# Side-chain replacements in a minibinder against a Corynebacterium HD domain protein

The target was an HD domain-containing protein from Corynebacterium, possibly a single domain of it. The site combined helices and loops, presenting aromatic and basic side chains to a 90-residue minibinder.

Target sequence: MISPRLAHAISIAAYAHRNQIRKATSIPYICHPYSVMVIAQSCTCDEDVFIAALLHDVLEDAAEEYSEHEMLNDFGPRVVSIVKEVTKDSSLSMWQERADSYLTHLETASHEALIVCLADKTHNLMSMVADYEAVGDALWARFNAGKDRQLWWYSSVWDVLERRLGKDFPGVADYARLLSMFAKA

Starting binder: MSKKYKNMVKIGEYISDKTDDFVLILALKEGNKFKYLIVYGNFSNSFSSGYLDGEIELVDDDKLEEALNKLPEELKKKAKEFIKKYKEEQ

Computed backbone of the complex, before any changes:
Amino acid sequence: MISPRLAHAISIAAYAHRNQIRKATSIPYICHPYSVMVIAQSCTCDEDVFIAALLHDVLEDAAEEYSEHEMLNDFGPRVVSIVKEVTKDSSLSMWQERADSYLTHLETASHEALIVCLADKTHNLMSMVADYEAVGDALWARFNAGKDRQLWWYSSVWDVLERRLGKDFPGVADYARLLSMFAKA
Amino acid sequence: MSKKYKNMVKIGEYISDKTDDFVLILALKEGNKFKYLIVYGNFSNSFSSGYLDGEIELVDDDKLEEALNKLPEELKKKAKEFIKKYKEEQ
């Protein structure tokens, strides 16, 4: 049975993202952070990591619905720290600048932040690979656009995660397999 | 997956280093006529959802200029270059 603390985080994430859908779909956005939390459970037993996974996009996408201050009061400073470590620098406007900054910070990120990052990118790759096979021509065409940038991005993140977590860490090999599937698509 | 898109060939792709605007063009020759799949948008949002954020138009020669006019000027110029080169090679 899930803890009341984790159940509370699920409710907060669902409420905060209630008006978001995943682009090019009709799927409520909450499916993403929930799936990231489920993937993280295969990597660790640390409940703070599960809560950070559920809330990892809230400060970036929904801060008006749920603030950093509320997160601190509800879940403590360790959860807030992990979420902030995986939040992109919104002061940078260009894709490459944000990607380079993220990779730089990932090199020194906490172990917990690396797990959230691994789970987050794994879910994105799973979604793209599955959607390429299942959805119509519109998403297929989008899947091909900028593929070199996306392949570079997910490969670069994987290189850091493999180095920092180790090739035998749960989920690292699965990421590599999904990346290979994405490249072949 | 639509079989019609399996026969289309990528004739060009461009991502602006200044704006992150992007365009991708696929084309197919059917007899004496051409069809184009034009994918365009802004790449800066490609981090957060696992899906690329872009618009897609399937057009023939009759609708091509109308579709290209929707693009930012930089992308329109690149798209016209790709299409011109493709037609010359057919």

All structures and outcomes here were predicted by a model, and none was measured. Each variant was made from, and compared with, the best design so far, called the parent.

## Serine 44 to isoleucine

Changing binder serine 44 to isoleucine scored far below the parent. The backbone of this loop serine had hydrogen-bonded to target Arg98, and the variant could not be placed reliably. A bulky, branched side chain may have distorted the loop.

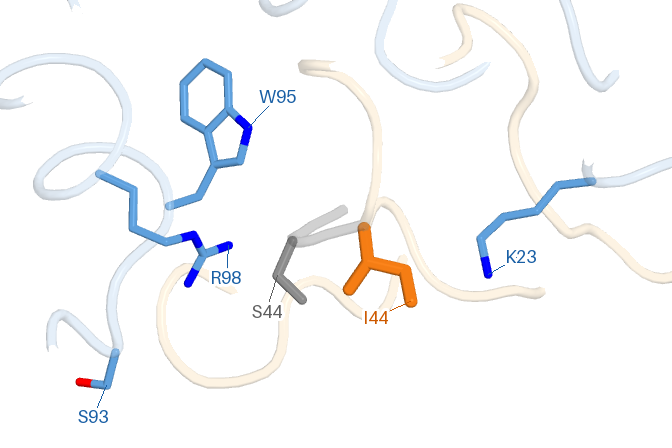
Serine 44 (gray) to isoleucine (orange), with target residues including Trp95 and Arg98 in blue. Each close-up shows one of several predicted models, with close polar atoms joined by dashes; the text counts only contacts that most of the models share.

## Isoleucine 56 to glutamate

The isoleucine 56 to glutamate variant scored above the parent and took its place. On the binder's fourth strand, isoleucine had rested against target Ala138 and Arg142, whereas glutamate only grazed Arg142. An acid plausibly suited that positive neighbor. Contacts also moved elsewhere, including a new salt bridge from binder Asp17 to target Arg149.

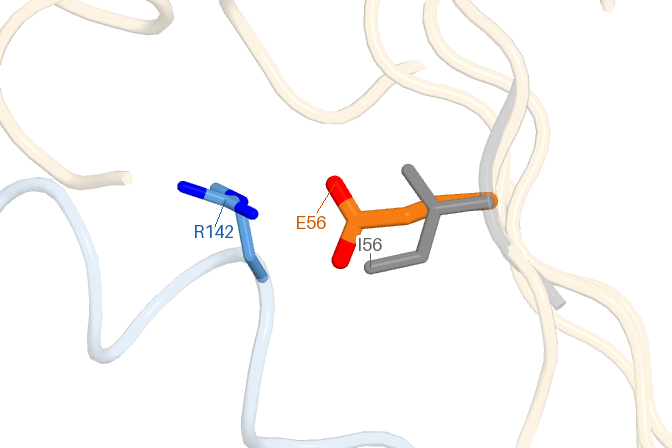
Isoleucine 56 to glutamate beside target Arg142, with the old binder overlaid on the new pose.

## Phenylalanine 43 to proline, leucine 64 to alanine

Together, phenylalanine 43 to proline and leucine 64 to alanine scored far below the parent. Binder Phe43 had reached from a loop to target Trp95, Gly146 and Arg149, while the helical Leu64 had no lasting target contact. No dependable pose emerged. Losing the ring was a likely cause, though shrinking Leu64 could have weakened the fold.

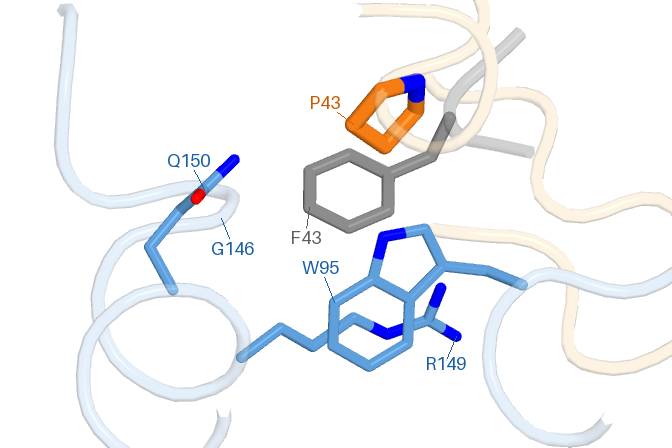
Phenylalanine 43 to proline, overlaid on the earlier pose near target Trp95 and Arg149.

## Tyrosine 5 to phenylalanine, leucine 24 to lysine

With tyrosine 5 to phenylalanine and leucine 24 to lysine, the design scored about level with the parent, which was kept. Binder Phe5 picked up contact with target Arg142. On the second strand, Lys24 hydrogen-bonded to the target backbone at Ala141, Arg142 and Asn144. Those bonds may only have repaid the cost of stripping water from lysine.

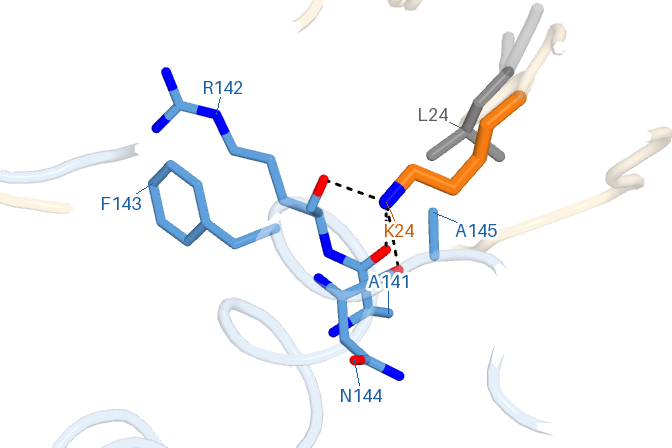
Leucine 24 to lysine near target Ala141, Arg142 and Asn144.

## Aspartate 53 to tyrosine

Aspartate 53 to tyrosine scored below the parent. This binder loop aspartate had formed a salt bridge with target Lys23, and the neutral ring found no steady partner. Losing the charge pair probably mattered, although hydrogen bonds from binder Asn45 and Ser46 also disappeared.

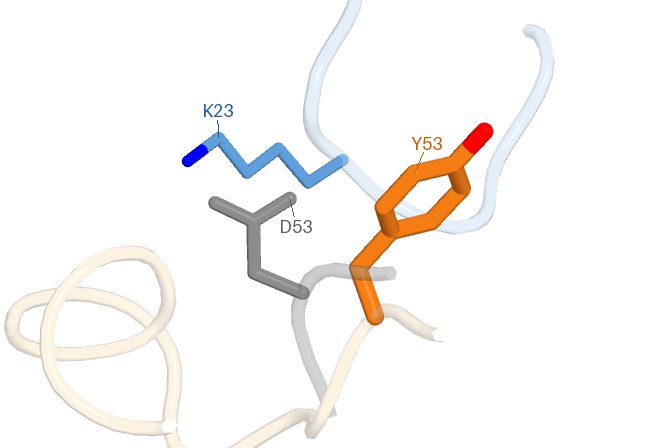
Aspartate 53 to tyrosine beside target Lys23.

## Tyrosine 51 to proline

The replacement of tyrosine 51 to proline put the design far below the parent. The binder's loop tyrosine had lain against target Ala24, Asp131 and Leu139, but proline merely brushed target Phe143. The pose shifted, and binder Asp20 lost its hydrogen bond to target Trp95. Both the missing ring and proline's restricted backbone could have contributed.

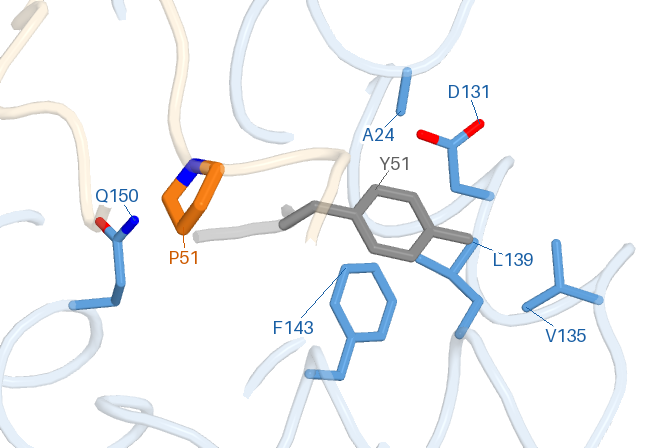
Tyrosine 51 to proline among target Ala24, Asp131, Leu139 and Phe143.

## Tyrosine 5 to arginine, phenylalanine 43 to leucine

Pairing tyrosine 5 to arginine with phenylalanine 43 to leucine scored below the parent. Binder position 5 had no consistent contact either way. Leu43 still met target Trp95 and Arg149 but lost Gly146, and the binder shifted, shedding nearby loop hydrogen bonds. Leucine may have filled the ring's space incompletely, but its effect was not isolated.

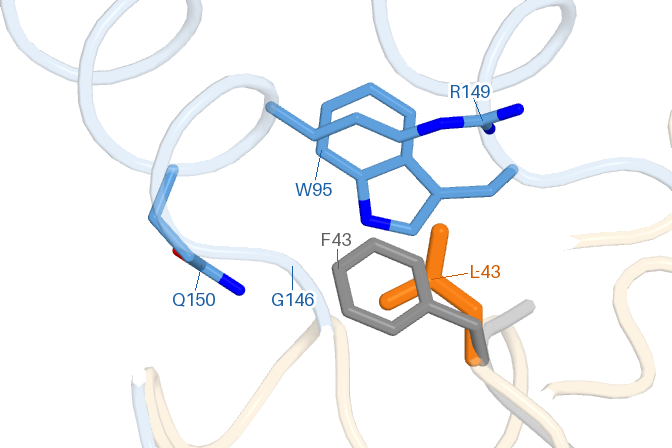
Phenylalanine 43 to leucine near target Trp95, Gly146 and Arg149.

## Phenylalanine 22 to isoleucine, leucine 58 to tyrosine

A variant carrying phenylalanine 22 to isoleucine and leucine 58 to tyrosine scored above the parent, and both replacements were carried forward. On the binder's second strand, Ile22 touched target Ala145, which the parent's Phe22 had not steadily done. Position 58, on the fourth strand, remained without a regular partner. The binder's N-terminus also gained contacts with target Asp137 and Trp140. Either replacement might have improved the sheet's fit.

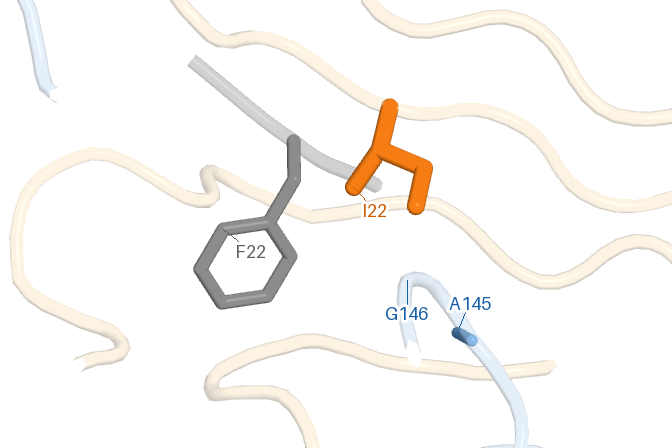
Phenylalanine 22 to isoleucine beside target Ala145 and Gly146.

## Phenylalanine 43 to glutamate, leucine 52 to aspartate

Phenylalanine 43 to glutamate plus leucine 52 to aspartate scored far below the parent. Binder Phe43 had nestled among target Trp95, Gly146, Arg149 and Gln150, and binder Leu52 against target Arg142 and Ala145. The variant had no trustworthy pose. Despite the nearby arginines, charge apparently could not substitute for nonpolar packing at one or both loop positions.

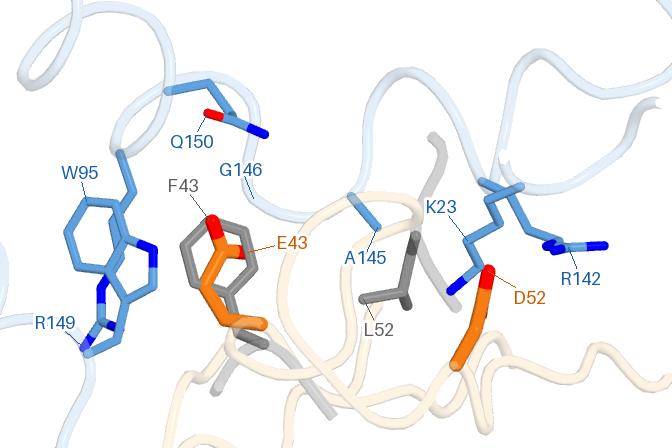
Phenylalanine 43 to glutamate and leucine 52 to aspartate, overlaid on the earlier pose near target Trp95, Arg142 and Arg149.

## Aspartate 20 to proline, tyrosine 51 to phenylalanine

Combining aspartate 20 to proline with tyrosine 51 to phenylalanine scored far below the parent. From the binder's second strand, Asp20 had touched target Met94, hydrogen-bonded to the Trp95 backbone and paired with Arg149. Proline lost all of this. Binder Phe51 kept the tyrosine's packing and added target Val135, so proline was the likelier cause, though it was not tested alone.

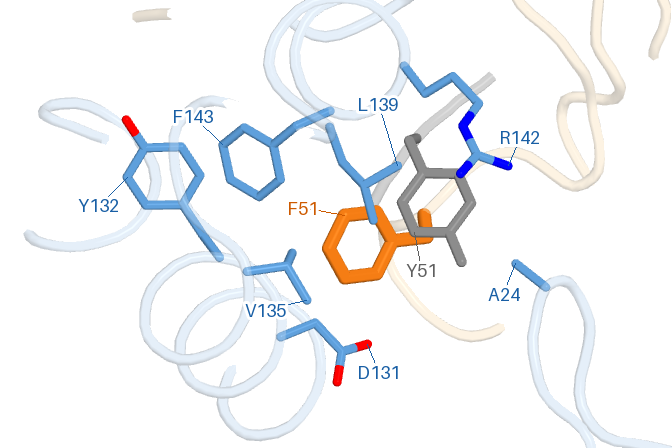
Tyrosine 51 to phenylalanine among target Ala24, Val135, Leu139 and Phe143.

## Aspartate 20 to asparagine

On its own, aspartate 20 to asparagine scored below the parent. The amide kept the contacts with target Met94 and Trp95 and added a hydrogen bond to the Ser93 backbone, but lost the salt bridge to Arg149. This suggested that charge mattered here beyond shape and hydrogen bonding.

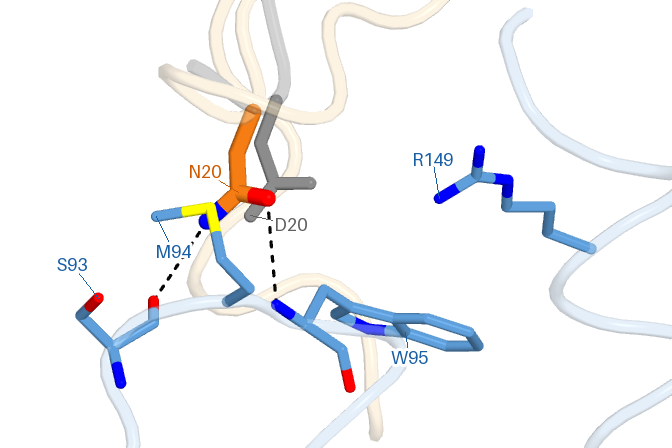
Aspartate 20 to asparagine with target Ser93, Met94, Trp95 and Arg149.

## Isoleucine 15 to glutamate

The design with isoleucine 15 to glutamate scored below the parent. This residue on the binder's first strand traded packing against target Arg149 for a salt bridge with it. Since binder Asp20 already paired with that arginine, another acid may have been worth less than the nonpolar contact.

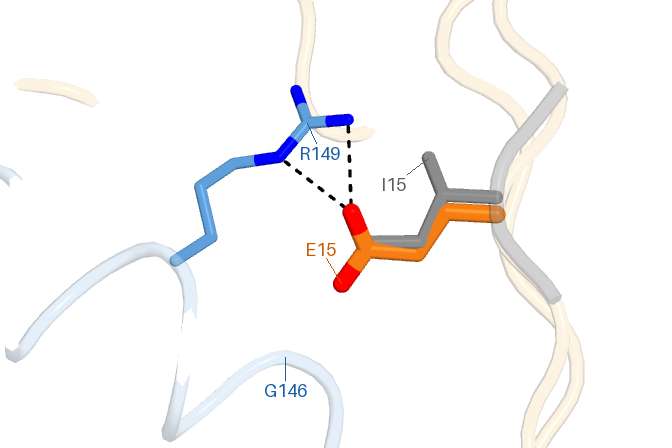
Isoleucine 15 to glutamate near target Gly146 and Arg149.

## Tyrosine 51 to serine, aspartate 53 to asparagine

Tyrosine 51 to serine, made alongside aspartate 53 to asparagine, scored below the parent. Binder Tyr51 had covered target Ala24, Asp131, Leu139 and Phe143, and binder Asp53 had leaned on target Lys23. Both new residues made only glancing contacts, so lost bulk, lost charge or both could have been responsible.

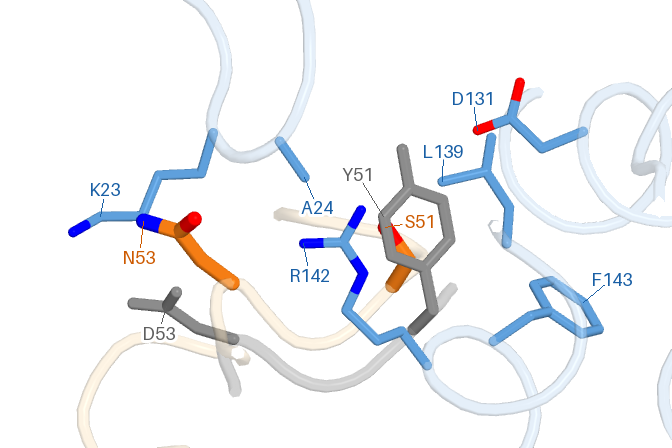
Tyrosine 51 to serine and aspartate 53 to asparagine near target Lys23, Ala24 and Phe143.

## Lysine 18 to glutamate, asparagine 45 to aspartate

With lysine 18 to glutamate and asparagine 45 to aspartate, the variant scored above the parent and succeeded it. Binder loop position 18 only skimmed target Met94, before and after. Binder Asp45 turned a faint contact with target Arg98 into a salt bridge, despite lying near the negative target Glu60. That bridge was a plausible benefit, but the charge reversal at 18 may also have helped, and binder Asp17 regained its pairing with target Arg149.

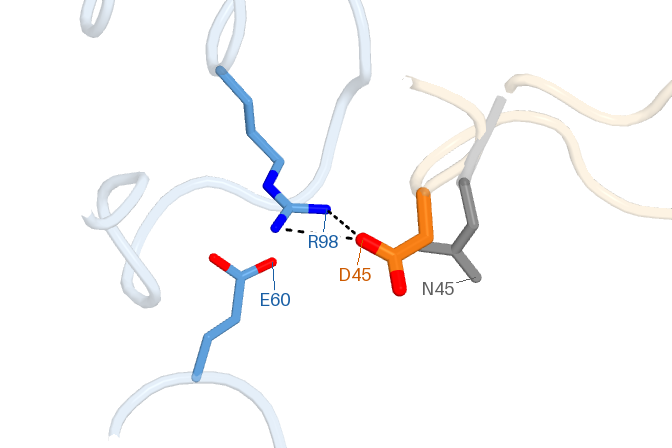
Asparagine 45 to aspartate with target Glu60 and Arg98.

## Serine 44 to glycine

Serine 44 to glycine scored far below the parent. The backbone hydrogen bond to target Arg98 was lost, as were those from binder Ser46 to target Trp95 and from binder Gly50 to target Asn144 and Ala145. Serine may have supported a loop shape that neither flexible glycine nor bulky isoleucine maintained.

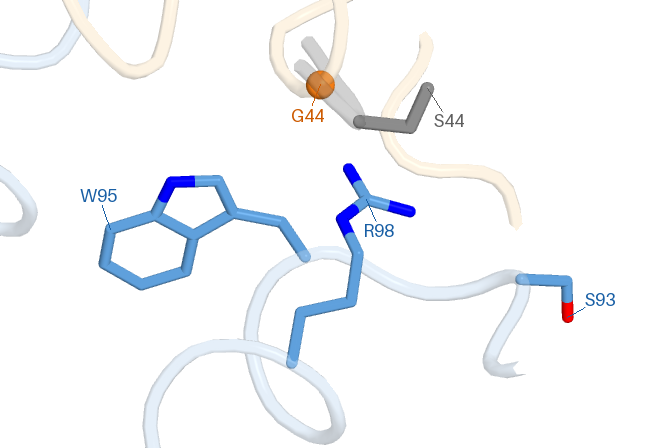
Serine 44 to glycine near target Ser93, Trp95 and Arg98.

## The resulting design and what the target wants

The best design scored far above the start, with a confidently predicted interface. It combined isoleucine 56 to glutamate, phenylalanine 22 to isoleucine, leucine 58 to tyrosine, lysine 18 to glutamate and asparagine 45 to aspartate.

Final binder: MSKKYKNMVKIGEYISDETDDIVLILALKEGNKFKYLIVYGNFSDSFSSGYLDGEEEYVDDDKLEEALNKLPEELKKKAKEFIKKYKEEQ

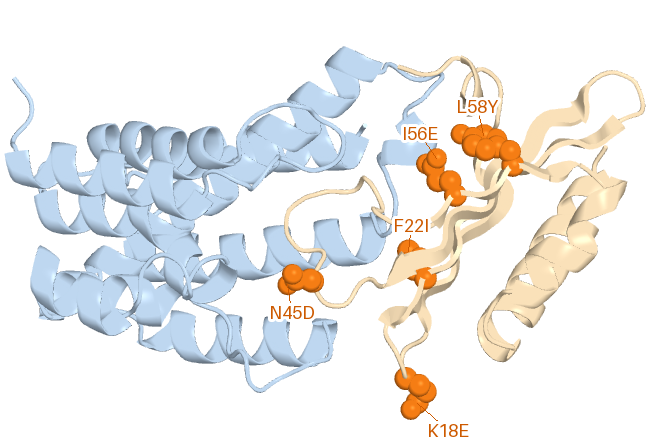
The final complex, with the target pale blue, the binder pale orange and side chains changed from the start as orange spheres.

The predictions favored aromatic rings in the binder's long loop: Phe43 against target Trp95 and Arg149, and Tyr51 against target Ala24 and Phe143. Binder Phe47 sat against target Trp95 and Trp153 but was never varied. Serine was preferred at binder position 44.

They also favored selectively placed acids on the binder. In the final model, Asp20, Asp45 and Glu56 formed salt bridges with target Arg149, Arg98 and Arg142, respectively, and binder Asp53 lay against target Lys23.

The models disfavored removing the binder's charge at 20 or 53, and variants with proline at 20, 43 or 51. Acids replacing nonpolar residues at 15, or at 43 and 52 together, also fared worse, so a nearby target arginine was not sufficient reason to add one.